# Substitutions in a nanobody designed against a Desulfatiglans phosphoesterase

## The starting interface

The starting design was a nanobody (VHH) modelled against a Desulfatiglans phosphoesterase, or possibly one domain of it. All structures and outcomes here are predictions, with no affinity measurements behind them. Numbering is sequential along each chain and follows no antibody scheme.

Target: MKIGVIADTHLKRPDAFLRRAVEEYFDGADLILHAGDICTLEVLEAFGRRPFKAVAGNRDDRAVKARLPQRLLIEAEGLRIGLIHGWGAPWGIVGRLQGAFEGADAVVFGHTHRVLNQMENGVLYFNPGSFKGGWIAGGVRSLGILEVGDGIRGRIIRLGGG

Starting design: QVQLQESGGGLVQPGGSLRLSCAASGRTSSNDPMGWFRQAPGKGREFVASINRVLSRTDYTDSVKGRFTISRDNAKNTMYLQMNNLKPEDTATYYCARSDLLGYLGKEKEYAHWGQGTQVTVSS

The binder's CDR3 lay along a target loop and strand. Its Leu102 packed against target Phe52 and made a backbone-to-backbone hydrogen bond with it. Binder Asp100 and Leu101 met target Lys53, while Leu101 and Leu105 rested on target Pro51. Binder Tyr104 hydrogen-bonded to target Glu45 and lay against Gly48 and Arg49. From CDR2, Leu55 touched target Leu44 and Phe52. Binder Arg53 and CDR1's Asn31 both reached target Arg67.

Each trial altered the template, meaning the best design up to that point, and was compared with it.

## CDR3 and the target's loop and strand

Trial 1 introduced Asp100Tyr + Leu101Asn, and computed binding fell sharply. The complex could not be modelled reliably. Binder Asp100 had made a backbone hydrogen bond with target Lys53, and Leu101 had covered target Pro51 and Lys53. Polar asparagine may suit that surface poorly, though the tyrosine could also have contributed.

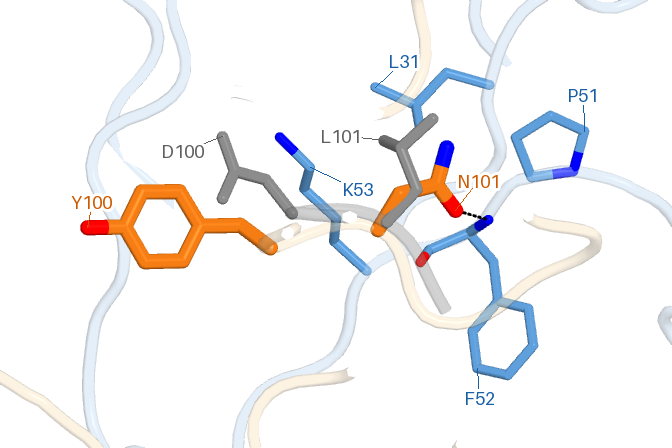
Leu101Asn and Asp100Tyr beside target Pro51 and Lys53, with old side chains gray, new ones orange and target residues blue. Here and below, any dashes link polar atoms that lie close in one sampled model; only those that persist from model to model count as bonds in the text.

Arg57Tyr + Gly103Ala, in trial 2, was far inferior by the score and gave no dependable binding geometry. Binder Arg57 had only grazed target Glu45, and Gly103 had grazed target Arg50 and Phe52. Such light contacts explain little, although glycine may permit a loop shape that alanine resists.

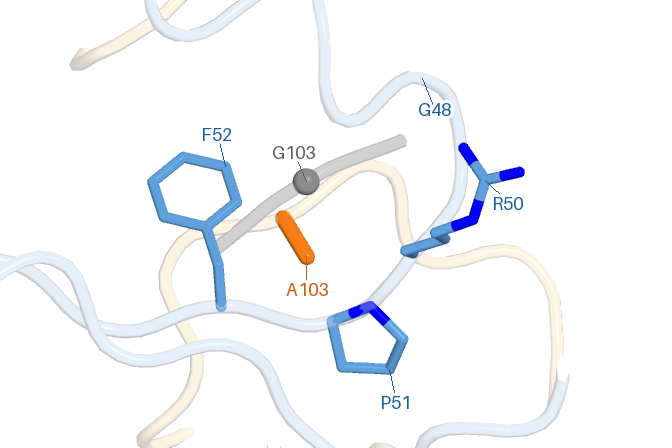
Gly103Ala near target Arg50, Pro51 and Phe52.

With Asp59Asn + Glu110Asp in trial 3, computed binding went down. The binder's placement became uncertain. Its original residues had only brushed target Arg49 and Pro51, respectively, leaving the cause unclear. The starting design remained the template.

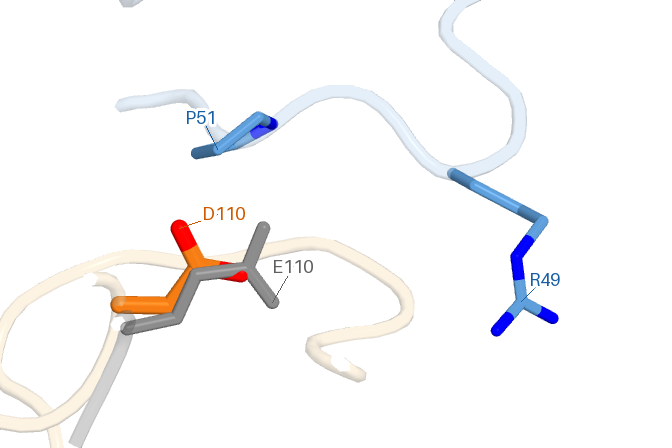
Glu110Asp near target Arg49 and Pro51.

Trial 4 tested Leu102Trp + Tyr104Trp, which proved superior by the score. Binder Trp102 kept the backbone bond and packing with target Phe52, and also reached Lys53, Ala54, Leu68 and Pro69. Its broad ring probably covered nonpolar surface that leucine could not span. Binder Trp104 stayed against target Gly48 and Arg49 but lacked the hydrogen bond to Glu45, while binder Val54 gained contact with target Phe52. Both substitutions entered the template.

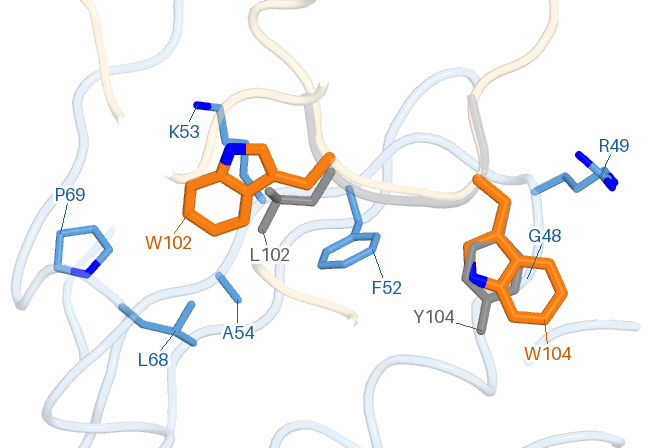
Leu102Trp and Tyr104Trp among target Gly48, Arg49, Phe52, Ala54, Leu68 and Pro69.

## Contacts around target Arg67 and Phe52

Computed binding declined in trial 5, with Ser56Asp + Asp100Phe. In the template, binder Ser56 hydrogen-bonded to target Arg67, which aspartate scarcely reached despite its complementary charge. Binder Phe100 kept the backbone bond to target Lys53 but removed a negative charge near that lysine, and Trp104 slipped off target Gly48. Either substitution could have been responsible.

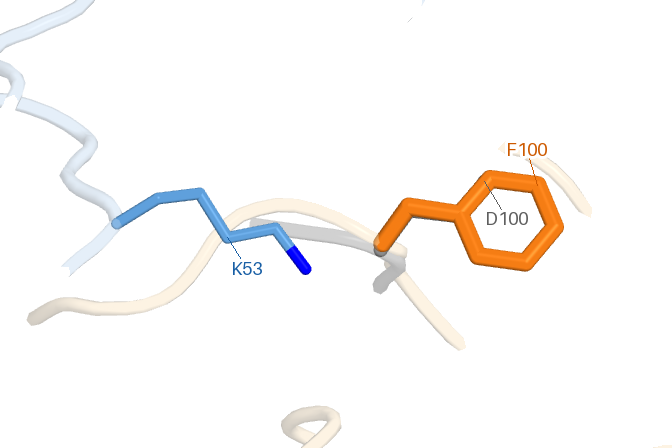
Asp100Phe beside target Lys53.

The pair in trial 6, Asn31Leu + Leu55Ile, was inferior by the score. At binder position 31, leucine lay against target Arg67 but could not reproduce asparagine's hydrogen bond to its backbone. Binder Leu55 had packed against target Leu44, Glu45 and Phe52, whereas isoleucine only skimmed Leu41, Leu44 and Glu45. Branching closer to the backbone may have spoiled the fit against this helix.

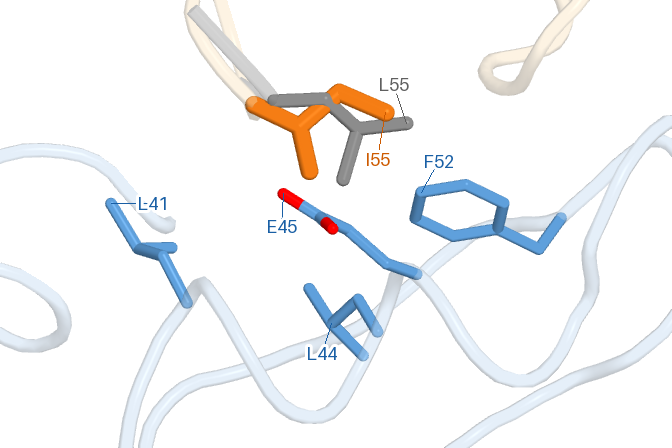
Leu55Ile near target Leu41, Leu44, Glu45 and Phe52.

Trial 7 combined Asn31Thr + Trp102Ile, and computed binding dropped steeply. Binder Thr31 likewise touched target Arg67 without the hydrogen bond. Binder Ile102 held only target Phe52, giving up the ring's wider coverage, and binder Val54 lost its own contact with Phe52.

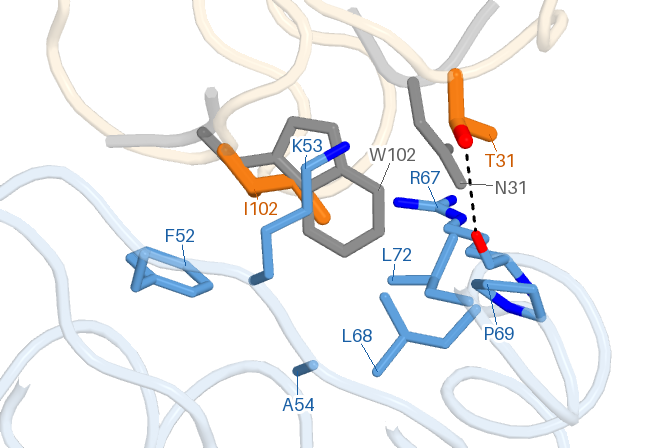
Trp102Ile and Asn31Thr with target Phe52, Ala54, Arg67, Leu68 and Pro69.

Leu101Val + Trp102Leu lowered computed binding in trial 8. Binder Val101 kept target Pro51 and added Leu31 and Lys53, but Leu102 retreated to target Phe52 alone. Binder Val54 came away from target Phe52 and Leu68, and a salt bridge from binder Arg57 to target Glu45 disappeared. The smaller residue at 102 was the likelier cause.

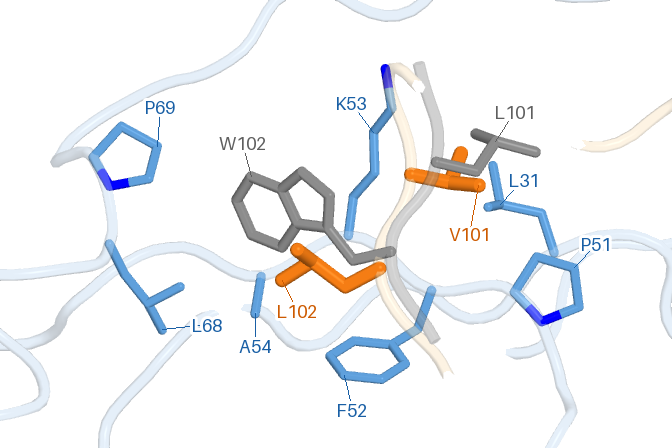
Trp102Leu and Leu101Val with target Leu31, Pro51, Phe52, Lys53 and Leu68.

## CDR2 and the neighbouring CDR3 contacts

In trial 9, Asn52Gln + Asp59Trp raised computed binding. Binder position 52 had no persistent target contact before or after. Binder Trp59 also had none, and it sacrificed aspartate's salt bridge to target Arg49. Elsewhere, binder Glu110 settled against target Pro51 and Trp104 left target Gly48. These contacts did not explain the gain. Both substitutions were carried forward.

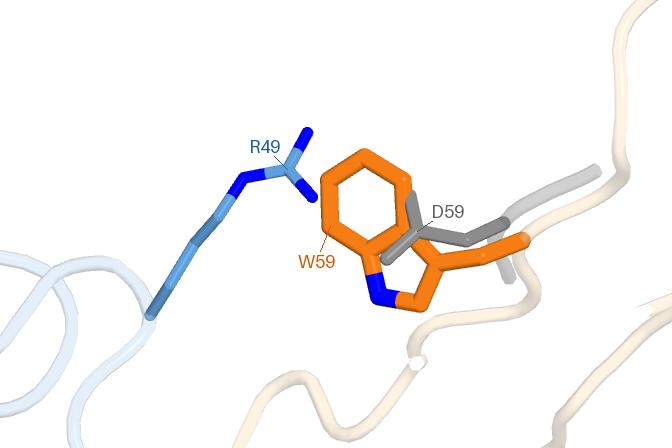
Asp59Trp near target Arg49.

Trial 10, Arg53Gln + Leu101Gly, was markedly inferior by the score. No reliable complex emerged. Binder Arg53 had packed against target Arg67 and shared a backbone hydrogen bond with it, despite their like charges. Glycine removed the binder side chain that covered target Leu31 and Pro51, and may also have loosened CDR3.

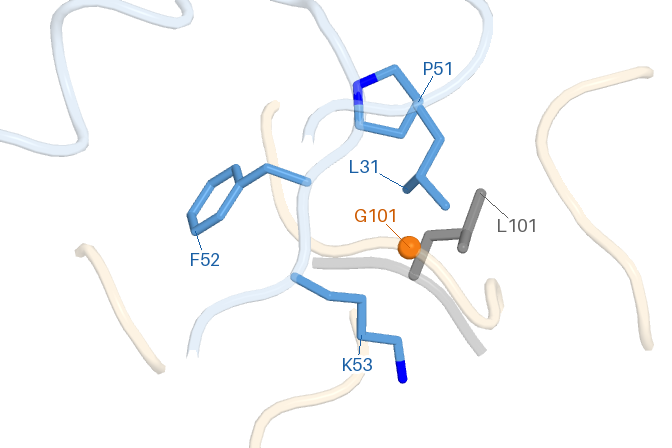
Leu101Gly near target Leu31, Pro51 and Phe52.

Arg53Gln + Trp102Val followed in trial 11, with a large fall in computed binding. The binder's position was again unresolved. Its Trp102 had by now extended to target Leu72, over a patch that valine was presumably too small to cover. Because this trial and the previous one shared Arg53Gln, a cost from glutamine could not be excluded.

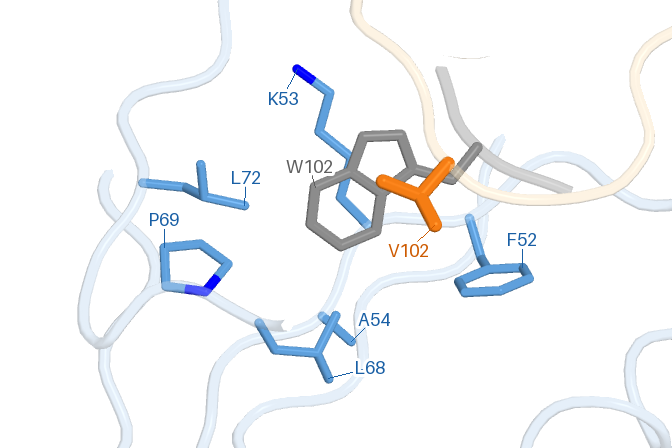
Trp102Val near target Phe52, Ala54, Leu68, Pro69 and Leu72.

For Arg57Ser + Leu101Ile, in trial 12, computed binding went down. Binder Ile101 preserved the contacts with target Leu31 and Pro51. Short, neutral Ser57 could not replace the salt bridge to target Glu45, which seemed the more probable cause. Binder Leu55 also lost target Glu45, and Glu110 lost target Pro51.

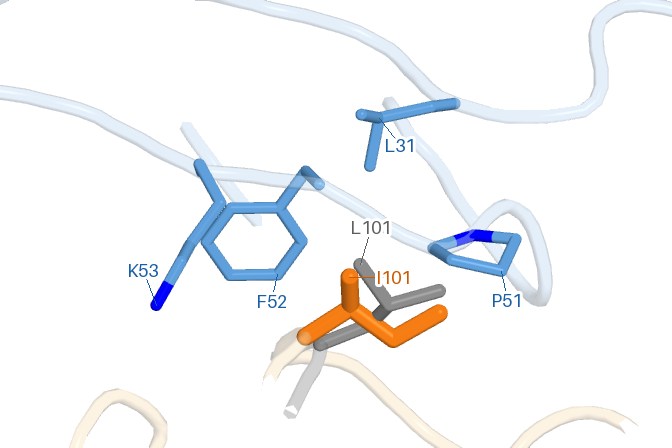
Leu101Ile beside target Leu31 and Pro51.

Trial 13 brought in Val54Phe + Leu105Lys and was much inferior by the score. It yielded no trustworthy arrangement of the chains. Binder Val54 had sat against target Phe52 and Leu68, where a ring might have been crowded. Lysine replaced the binder's nonpolar contact on target Pro51 with a positive charge, in an already arginine-rich region.

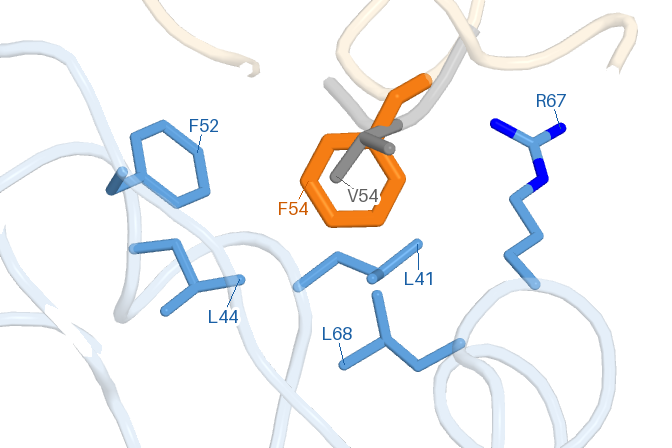
Val54Phe near target Leu44, Phe52, Arg67 and Leu68.

With Arg53Glu + Trp104Asp in trial 14, computed binding went up. Both new binder residues made only glancing contact, Glu53 with target Arg67 and Asp104 with target Arg49, where their predecessors had packed. The gain may have come from removing a like-charge repulsion and placing acids near target arginines, although neither formed a salt bridge. Binder Ser30 and Asn31 gained hydrogen bonds to target Arg67, while Ser56 lost its bond and Val54 left target Leu68. This design became the template.

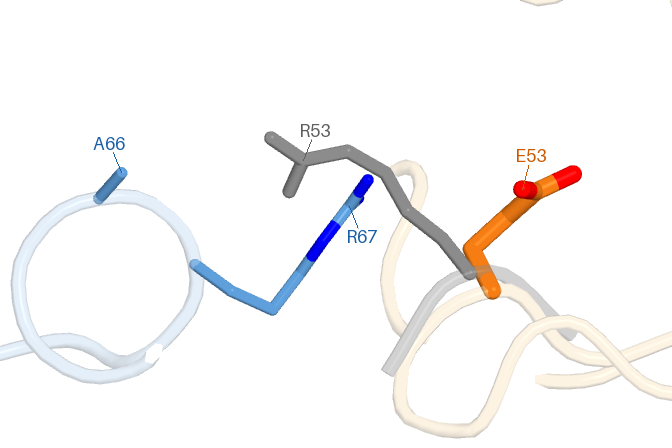
Arg53Glu near target Ala66 and Arg67.

Trial 15 applied Trp102Leu + Glu110Ser, and computed binding decreased greatly. Binder Leu102 again held only target Phe52, and Ser110 scarcely reached target Pro51. Binder Val54 lost target Phe52, and the new bonds from Ser30 and Asn31 to target Arg67 vanished. A salt bridge from binder Asp100 to target Lys53 and a backbone bond between binder Glu53 and target Arg67 appeared, but evidently did not compensate.

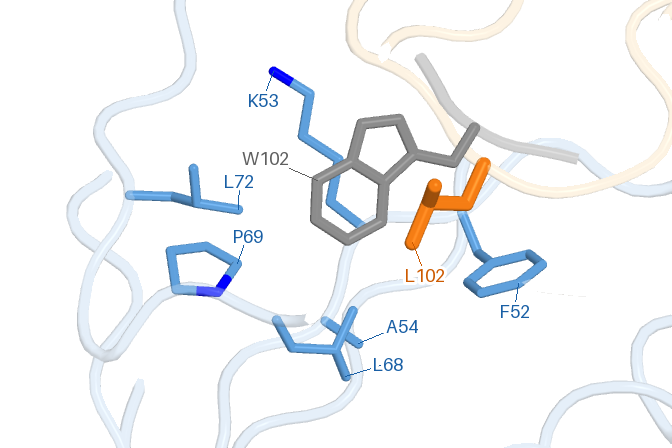
Trp102Leu near target Phe52, Ala54, Leu68, Pro69 and Leu72.

## The interface as a whole

The best design came from trial 14 and carried Asn52Gln + Arg53Glu + Asp59Trp + Leu102Trp + Tyr104Asp. It was far superior to the start by the score, and its interface was predicted with confidence. In this model, binder Trp59 did rest against target Arg49.

Final design: QVQLQESGGGLVQPGGSLRLSCAASGRTSSNDPMGWFRQAPGKGREFVASIQEVLSRTWYTDSVKGRFTISRDNAKNTMYLQMNNLKPEDTATYYCARSDLWGDLGKEKEYAHWGQGTQVTVSS

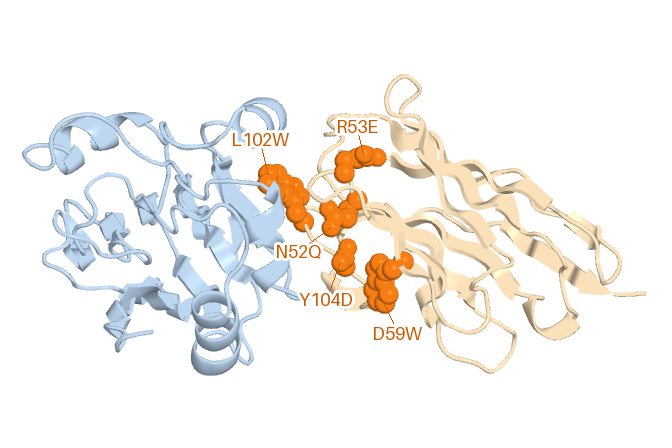
The whole final complex, with the target pale blue, the binder pale orange and side chains that differ from the start as orange spheres.

Substitutions were always tested in pairs, so individual preferences remain inferences. The predictions most consistently favored tryptophan at binder position 102, bonded through its backbone to target Phe52 and spread across Phe52, Lys53, Ala54, Leu68, Pro69 and Leu72. Around it they favored aliphatic binder residues: Val54 on target Phe52, Leu55 against the helix at target Leu44, and Leu101 and Leu105 on target Pro51.

At the polar rim, the models favored binder Ser30 and Asn31 hydrogen-bonding to target Arg67, Arg57 pairing with target Glu45, Asp100 beside target Lys53, and Glu110 long enough to reach target Pro51. Acids at binder positions 53 and 104 were favored as a pair. The predictions argued against a smaller residue at 102, a polar residue or glycine at 101 and, more tentatively, added bulk at 54 or 103 or a positive charge at 105.